# Editing a minibinder against a bacterial FeoA domain protein

The target was a bacterial FeoA domain protein: MTLAEAKEGKHFIVTATRSDEVTMQAVRFGIGEGARIGIAKNIKGGPVIIALNEMELAVGRDVAFQIDVSEVG

The starting binder had 79 residues: MEGLRIVSLRIERGDGYFVVILRDERGNFYLFVYDEDDDKLYPAISYIEGKPVRPFGRAVPLEDAPEFIREEIRRVKAQ

Predicted complex (target, then binder):
Amino acid sequence: MTLAEAKEGKHFIVTATRSDEVTMQAVRFGIGEGARIGIAKNIKGGPVIIALNEMELAVGRDVAFQIDVSEVG
Amino acid sequence: MEGLRIVSLRIERGDGYFVVILRDERGNFYLFVYDEDDDKLYPAISYIEGKPVRPFGRAVPLEDAPEFIREEIRRVKAQ
Repeated sequence: MTLAEAKEGKHFIVTATRSDEVTMQAVRFGIGEGARIGIAKNIKGGPVIIALNEMELAVGRDVAFQIDVSEVG
Repeated sequence: MEGLRIVSLRIERGDGYFVVILRDERGNFYLFVYDEDDDKLYPAISYIEGKPVRPFGRAVPLEDAPEFIREEIRRVKAQ
């Protein structure tokens, strides 16, 4: 599944990123392959708000569609 | 950021959220997402010298944001 489809209140591991540009952005966000993230909000038709450590940050929906994730637990 | 003046504020309206785009005098830009549901601004990717950088700052309630941002969001909401 992609980050754009990830449900609020669940945790995920990033398994892949689909382009060099998205890969660079994911690494700079701290959500490159192997990162553990939570989903704080999934705004319908809009950005995905992820929880990483003590930070919450917005990822645009177009980018989220290019980030593959696997649910933990 | 330090010593740099914000010269542009633009808001792109979404369904239940706004994208807030700031530019400074050197052409760097900083993105935030305002969520109408919880009334908070969330940091998003920023661009320094044309390169994406990790967002800085933490999510804050709108009332804690600079006044010029609060005023523009209120204006767009009223439209």

All structures, and the effects of every edit, were computed predictions rather than measurements.

## A44→S

The edit A44→S, in the binder's fourth strand, was predicted to strengthen binding. Alanine had rested against target A58. Serine kept that contact and added a hydrogen bond to the A58 backbone, while binder P52 reached target M24. A small hydroxyl probably suited this spot because it could reach the backbone without crowding it. This mutant became the reference, the design against which the next edits were judged.

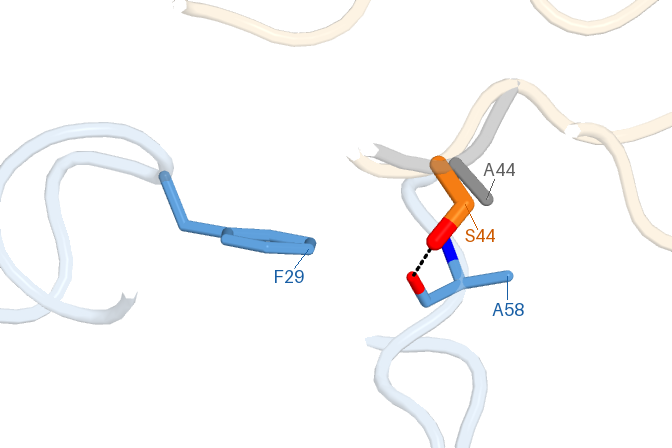
A44→S beside target F29 and A58, with the old side chain gray, the new one orange and target residues blue. The close-ups each come from a single predicted structure, whose polar contacts are dashed; some don't hold up in repeat predictions, and the text doesn't count them.

## V33→L + D38→E + Y42→N + P43→K

Together, V33→L + D38→E + Y42→N + P43→K were predicted to weaken binding greatly. In the reference, binder V33 touched target P47 and A58, D38 paired with target K41, Y42 lay against target I49 and E56, and P43 shared a backbone hydrogen bond with target A58. The mutant could not be placed reliably on the target, and no single edit could be blamed. The reference stood.

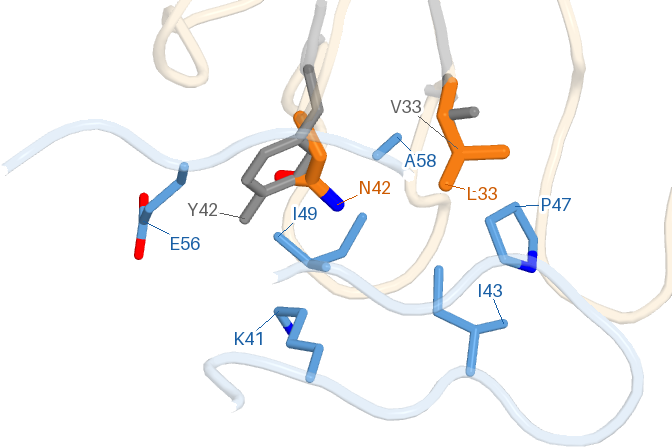
V33→L and Y42→N, overlaid on the earlier pose, near target K41, I43, P47, I49, E56 and A58.

## Y17→L

Y17→L, in the second strand, was expected to reduce affinity sharply and was dropped. The tyrosine had covered target I43, G46 and P47; with leucine, no dependable bound arrangement emerged. A broad aromatic ring may cover a shallow glycine-proline surface better than a shorter, branched side chain can.

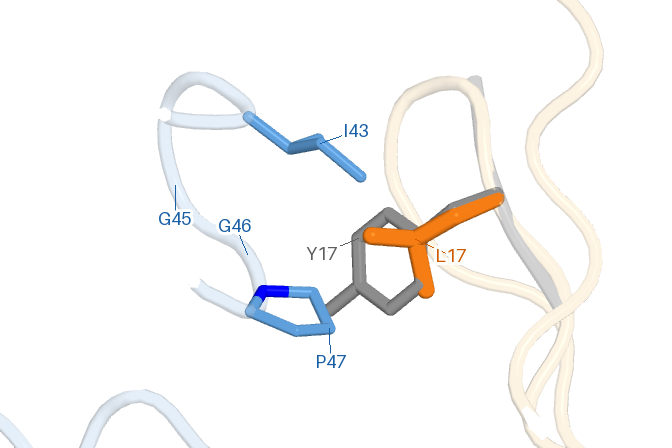
Y17→L, overlaid on the earlier pose, beside target I43, G45, G46 and P47.

## Y42→D

Binding was predicted to diminish greatly with Y42→D, in the fourth strand. The ring that had contacted target I49 and E56 was gone, and the binder's placement became uncertain. Aspartate offers little nonpolar surface to I49 and would plausibly repel the negatively charged E56. The reference kept its tyrosine.

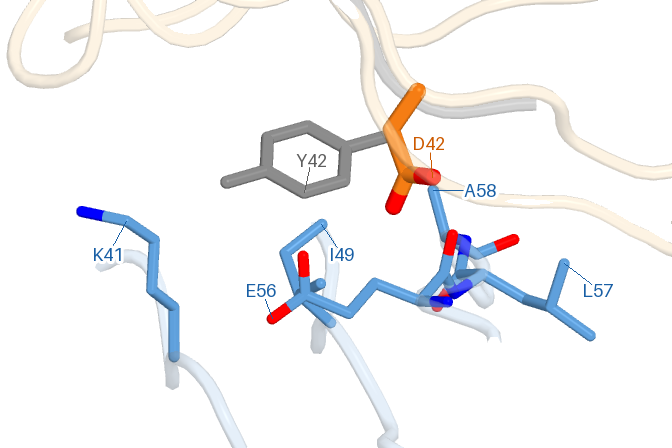
Y42→D, overlaid on the earlier pose, near target K41, I49 and E56.

## S46→G + Y47→R

The loop edits S46→G + Y47→R were predicted to boost binding. Serine had made no lasting contact, and tyrosine had only grazed target Q25. Now the glycine backbone hydrogen-bonded to Q25, and arginine formed a salt bridge with target E21. Binder I45 also gained target I31 and L57, and binder K40 paired with target E56, although binder D38 lost target K41. Glycine's backbone freedom and arginine's charge may both have helped. Both edits were carried forward.

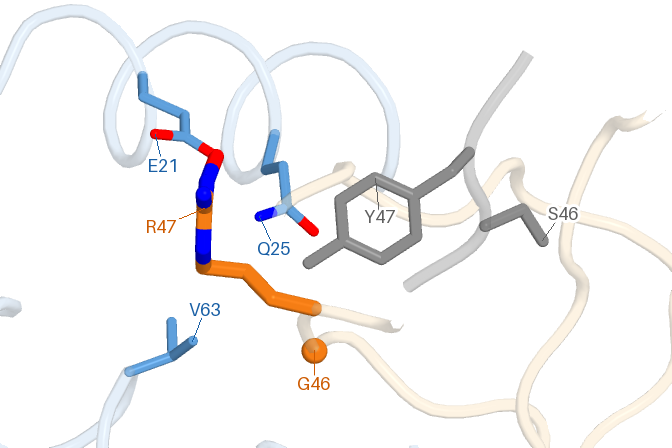
S46→G + Y47→R near target E21, Q25 and V63, with the old binder overlaid on the new pose.

## S44→Q

S44→Q was predicted to weaken binding and was not kept. Glutamine still touched target A58 but lacked serine's hydrogen bond to its backbone, and neighboring binder I45 lost target V63. The longer side chain may have held its polar end too far out to bond with that backbone.

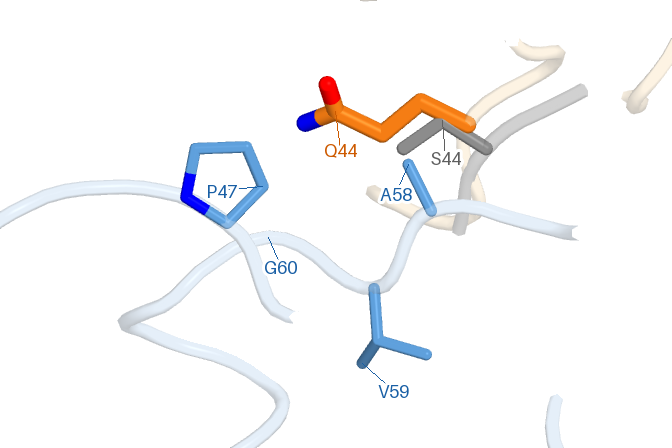
S44→Q beside target P47, A58, V59 and G60.

## D35→Y + V53→S

With D35→Y + V53→S, predicted affinity was essentially unchanged. In the third strand, tyrosine gave up aspartate's salt bridge to target K41 but added contacts with target I43 and P47, including a hydrogen bond to the P47 backbone. Meanwhile binder Y17 lost target I43, and the loop serine only brushed target F29, where valine had packed. Gains and losses may have cancelled, and the reference stayed.

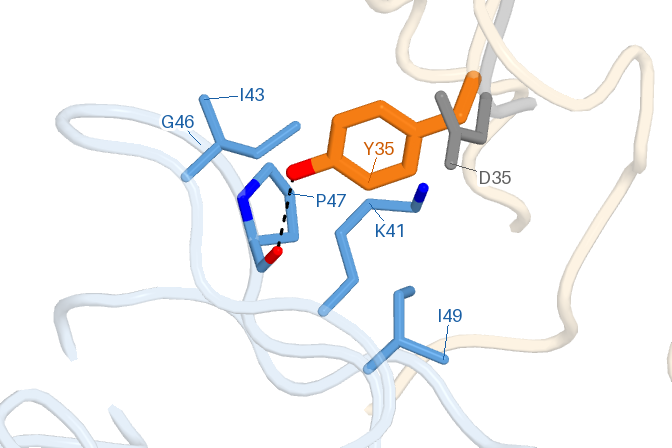
D35→Y among target K41, I43, G46, P47 and I49.

## D35→V + S44→H + P52→Q + P55→V

The mutant D35→V + S44→H + P52→Q + P55→V was expected to bind about as well as the reference. Binder V35 touched target K41 and I43 without a salt bridge, and H44 traded serine's hydrogen bond for contact with target G60. In the binder's loop, Q52 let go of target Q25, while V55 preserved the contact with target F29. Binder D38 regained its pairing with target K41, perhaps offsetting some losses. None of these edits was retained.

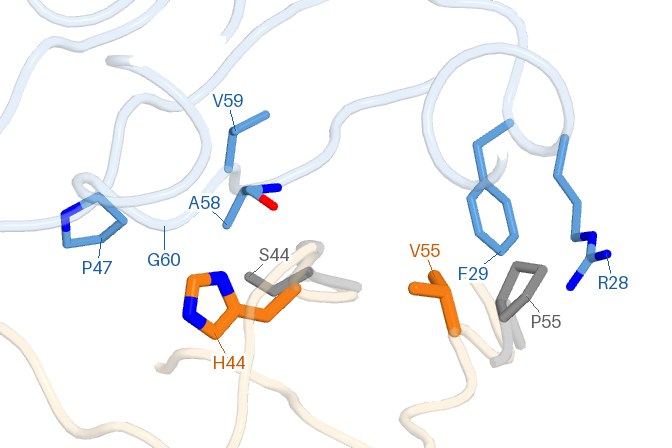
S44→H and P55→V near target R28, F29, A58 and G60.

## Y17→L on the updated reference

Made again on the updated reference, Y17→L was predicted to diminish binding. This time the complex could be modelled: leucine reached target I43 and P47 but missed target G46, and binder D37 lost its salt bridge to target K41. The result again suggested that the ring's breadth mattered, and tyrosine stayed.

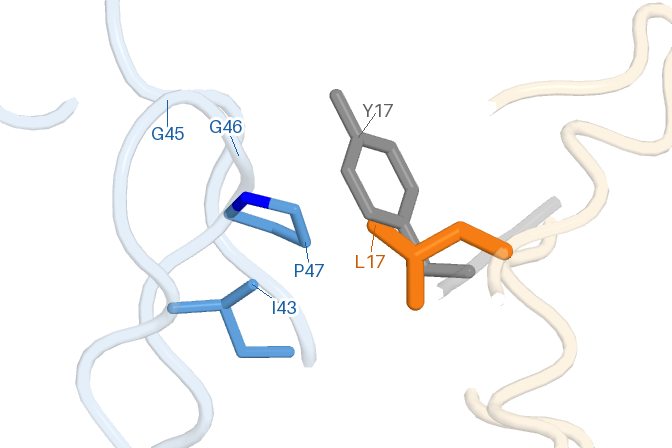
Y17→L beside target I43, G45, G46 and P47.

## Y42→K

Y42→K was expected to enhance affinity. Lysine lost tyrosine's contact with target L57 but still lay against target I49 and E56, and it formed a salt bridge with E56. Its hydrocarbon stem probably replaced some of the ring's packing, while its positive tip complemented a charge that aspartate would have repelled. This mutant became the reference.

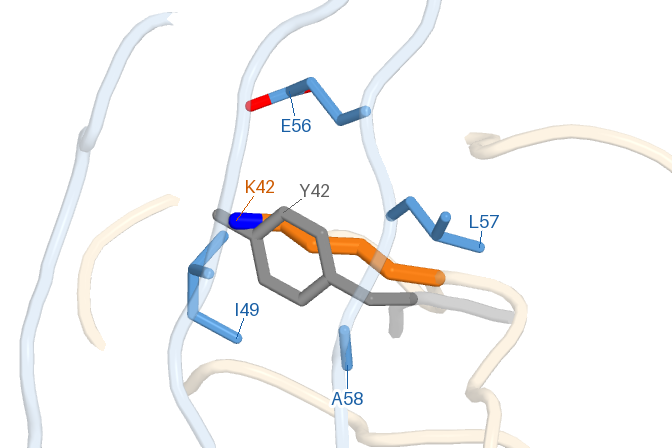
Y42→K beside target I49, E56, L57 and A58.

## I45→M + V53→S

Binding was predicted to strengthen with I45→M + V53→S. In the fourth strand, isoleucine had sat among target Q25, F29, I31, L57, V59 and V63. Methionine lost L57 but reached target A26 and I67, keeping the backbone hydrogen bonds to target A58 and G60. Its longer, flexible chain may have fitted this largely nonpolar pocket better.

Binder S53 added a side-chain hydrogen bond to target Q25, so either edit could have contributed. Both were kept, even though binder S44 lost its hydrogen bond to target A58.

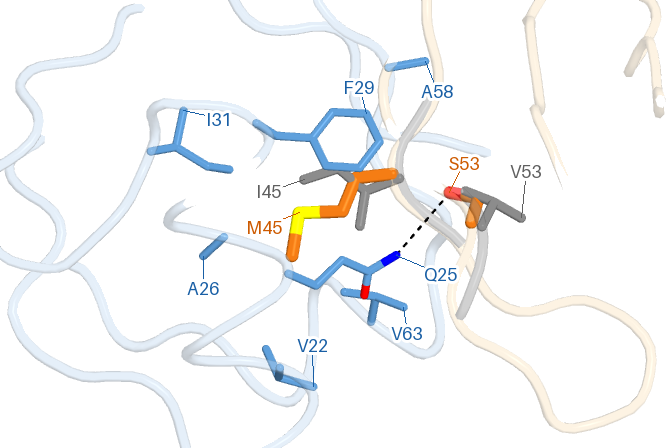
I45→M + V53→S among target Q25, A26, F29, I31 and V63.

## F29→G + M45→R + G46→R + P55→R

The binder edits F29→G + M45→R + G46→R + P55→R were predicted to weaken binding severely and were discarded. No trustworthy complex emerged. One arginine would put a charge in methionine's nonpolar pocket, another replaced the glycine bonded to target Q25, and the third would approach positively charged target R28. The binder's own F29 had no steady target contact, but removing it might have destabilized the third strand.

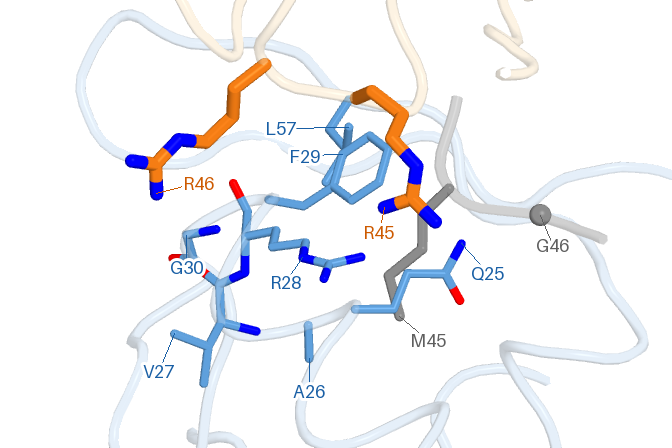
M45→R and G46→R, overlaid on the earlier pose, near target Q25, A26, R28, F29 and L57.

## I11→V + D38→E + K42→Y + R54→E

I11→V + D38→E + K42→Y + R54→E was predicted to boost binding and became the reference. Two like-charge encounters disappeared: binder R54 had been close to target R28, where E54 now formed a salt bridge, and binder D38 had been near target E56, whereas E38 made no steady contact. Binder Y42 exchanged lysine's salt bridge for contact with target L57, and position 11 stayed off the interface. Better charge matching was a plausible explanation, especially as tyrosine alone had trailed lysine, but the edits' shares could not be separated.

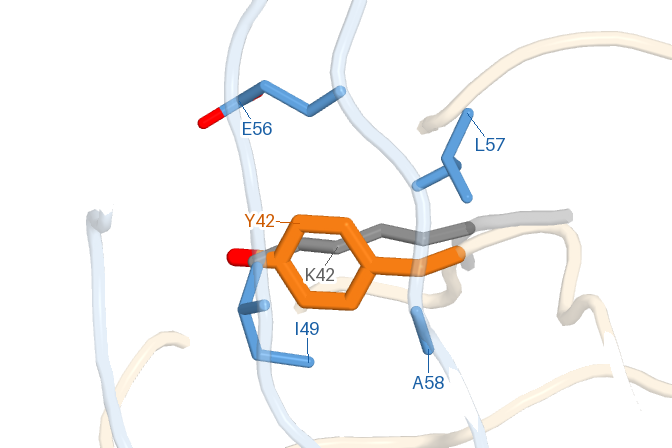
K42→Y beside target I49, E56, L57 and A58.

## D15→E + G46→L + R47→S + G50→Q

The loop edits D15→E + G46→L + R47→S + G50→Q were expected to reduce affinity greatly. Leucine lost glycine's backbone hydrogen bond to target Q25, serine lost arginine's salt bridge to target E21, and binder M45 no longer reached target I67. Binder positions 15 and 50 had little or no contact before or after, which pointed toward 46 and 47 as the likelier causes. The reference was unchanged.

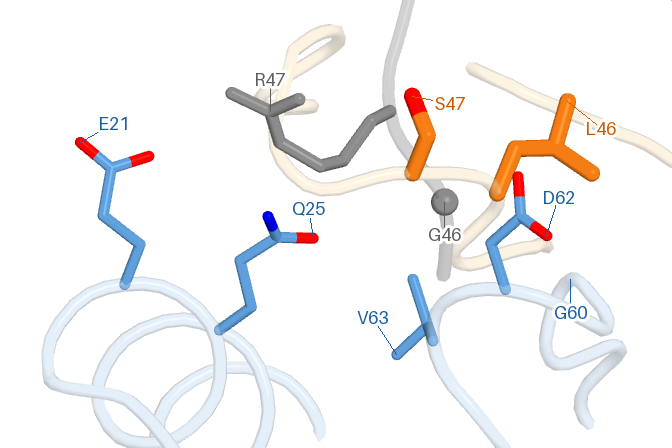
G46→L and R47→S near target E21, Q25, G60, D62 and V63.

## D35→N + M45→Q + R47→D + S53→T

Predicted binding diminished steeply with D35→N + M45→Q + R47→D + S53→T. Polar glutamine retained only target F29 from methionine's pocket and lost the backbone bonds to target A58 and G60. Aspartate brought a like charge near target E21, asparagine lost the salt bridge to target K41, and threonine lost the hydrogen bonds to target Q25. Any of these could have mattered, and the mutant was set aside.

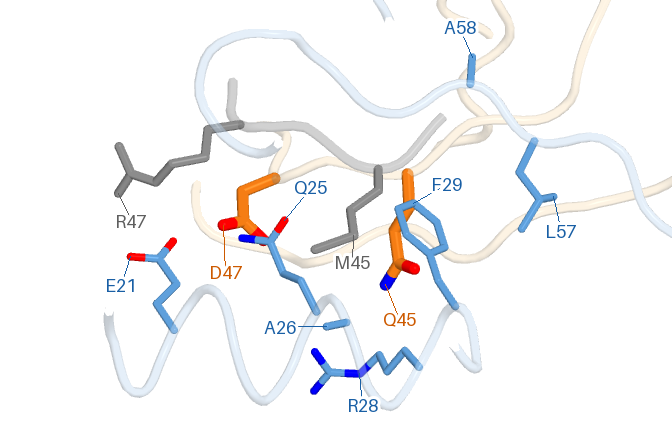
M45→Q and R47→D near target E21, Q25, A26, F29 and A58.

## Y17→K + D37→Y

Y17→K + D37→Y was predicted to weaken binding. Lysine kept only target P47 from the ring's contacts and sat near positively charged target K41. The new loop tyrosine merely skimmed K41, where aspartate had formed a salt bridge. Reduced packing and poorer charge matching probably combined, and neither edit was kept.

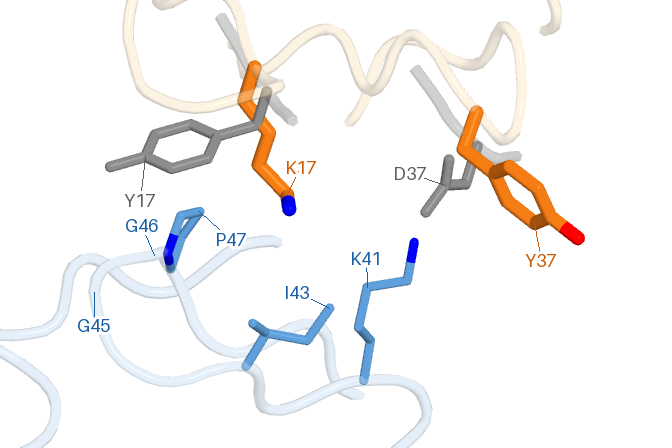
Y17→K + D37→Y near target K41, I43, G46 and P47.

## What this target wants from a binder

The best design carried I11→V + D38→E + A44→S + I45→M + S46→G + Y47→R + V53→S + R54→E. It had a confidently modelled interface and was predicted to bind far more strongly than the starting binder.

Its sequence was: MEGLRIVSLRVERGDGYFVVILRDERGNFYLFVYDEDEDKLYPSMGRIEGKPSEPFGRAVPLEDAPEFIREEIRRVKAQ

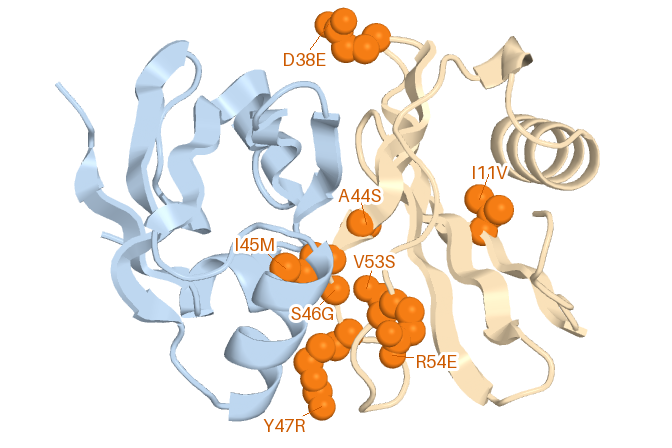
The final complex, with the target pale blue, the binder pale orange and side chains that differ from the start as orange spheres.

The predictions favored a binder strand whose backbone, at positions 43 and 45, paired with target A58 and G60. Position 45 suited a nonpolar side chain such as methionine, reaching toward target F29, I31, V63 and I67. At binder position 44, serine fared better than alanine or glutamine, although its hydrogen bond proved dispensable. Position 17 favored tyrosine over the target's glycine-proline surface, and position 42 favored lysine or tyrosine against target I49 and E56.

Around this core, the favored designs matched charges: binder D35 and D37 with target K41, K40 with target E56, R47 with target E21, and E54 with target R28. Binder G46 and S53 supplied hydrogen bonds to target Q25. Support for these outer positions came only from modelled contacts and combined edits.

The predictions argued most directly against leucine at binder position 17 and aspartate at 42. Less directly, they disfavored polar or charged side chains at 45, bulky ones at 46, and losing the positive charge at 47.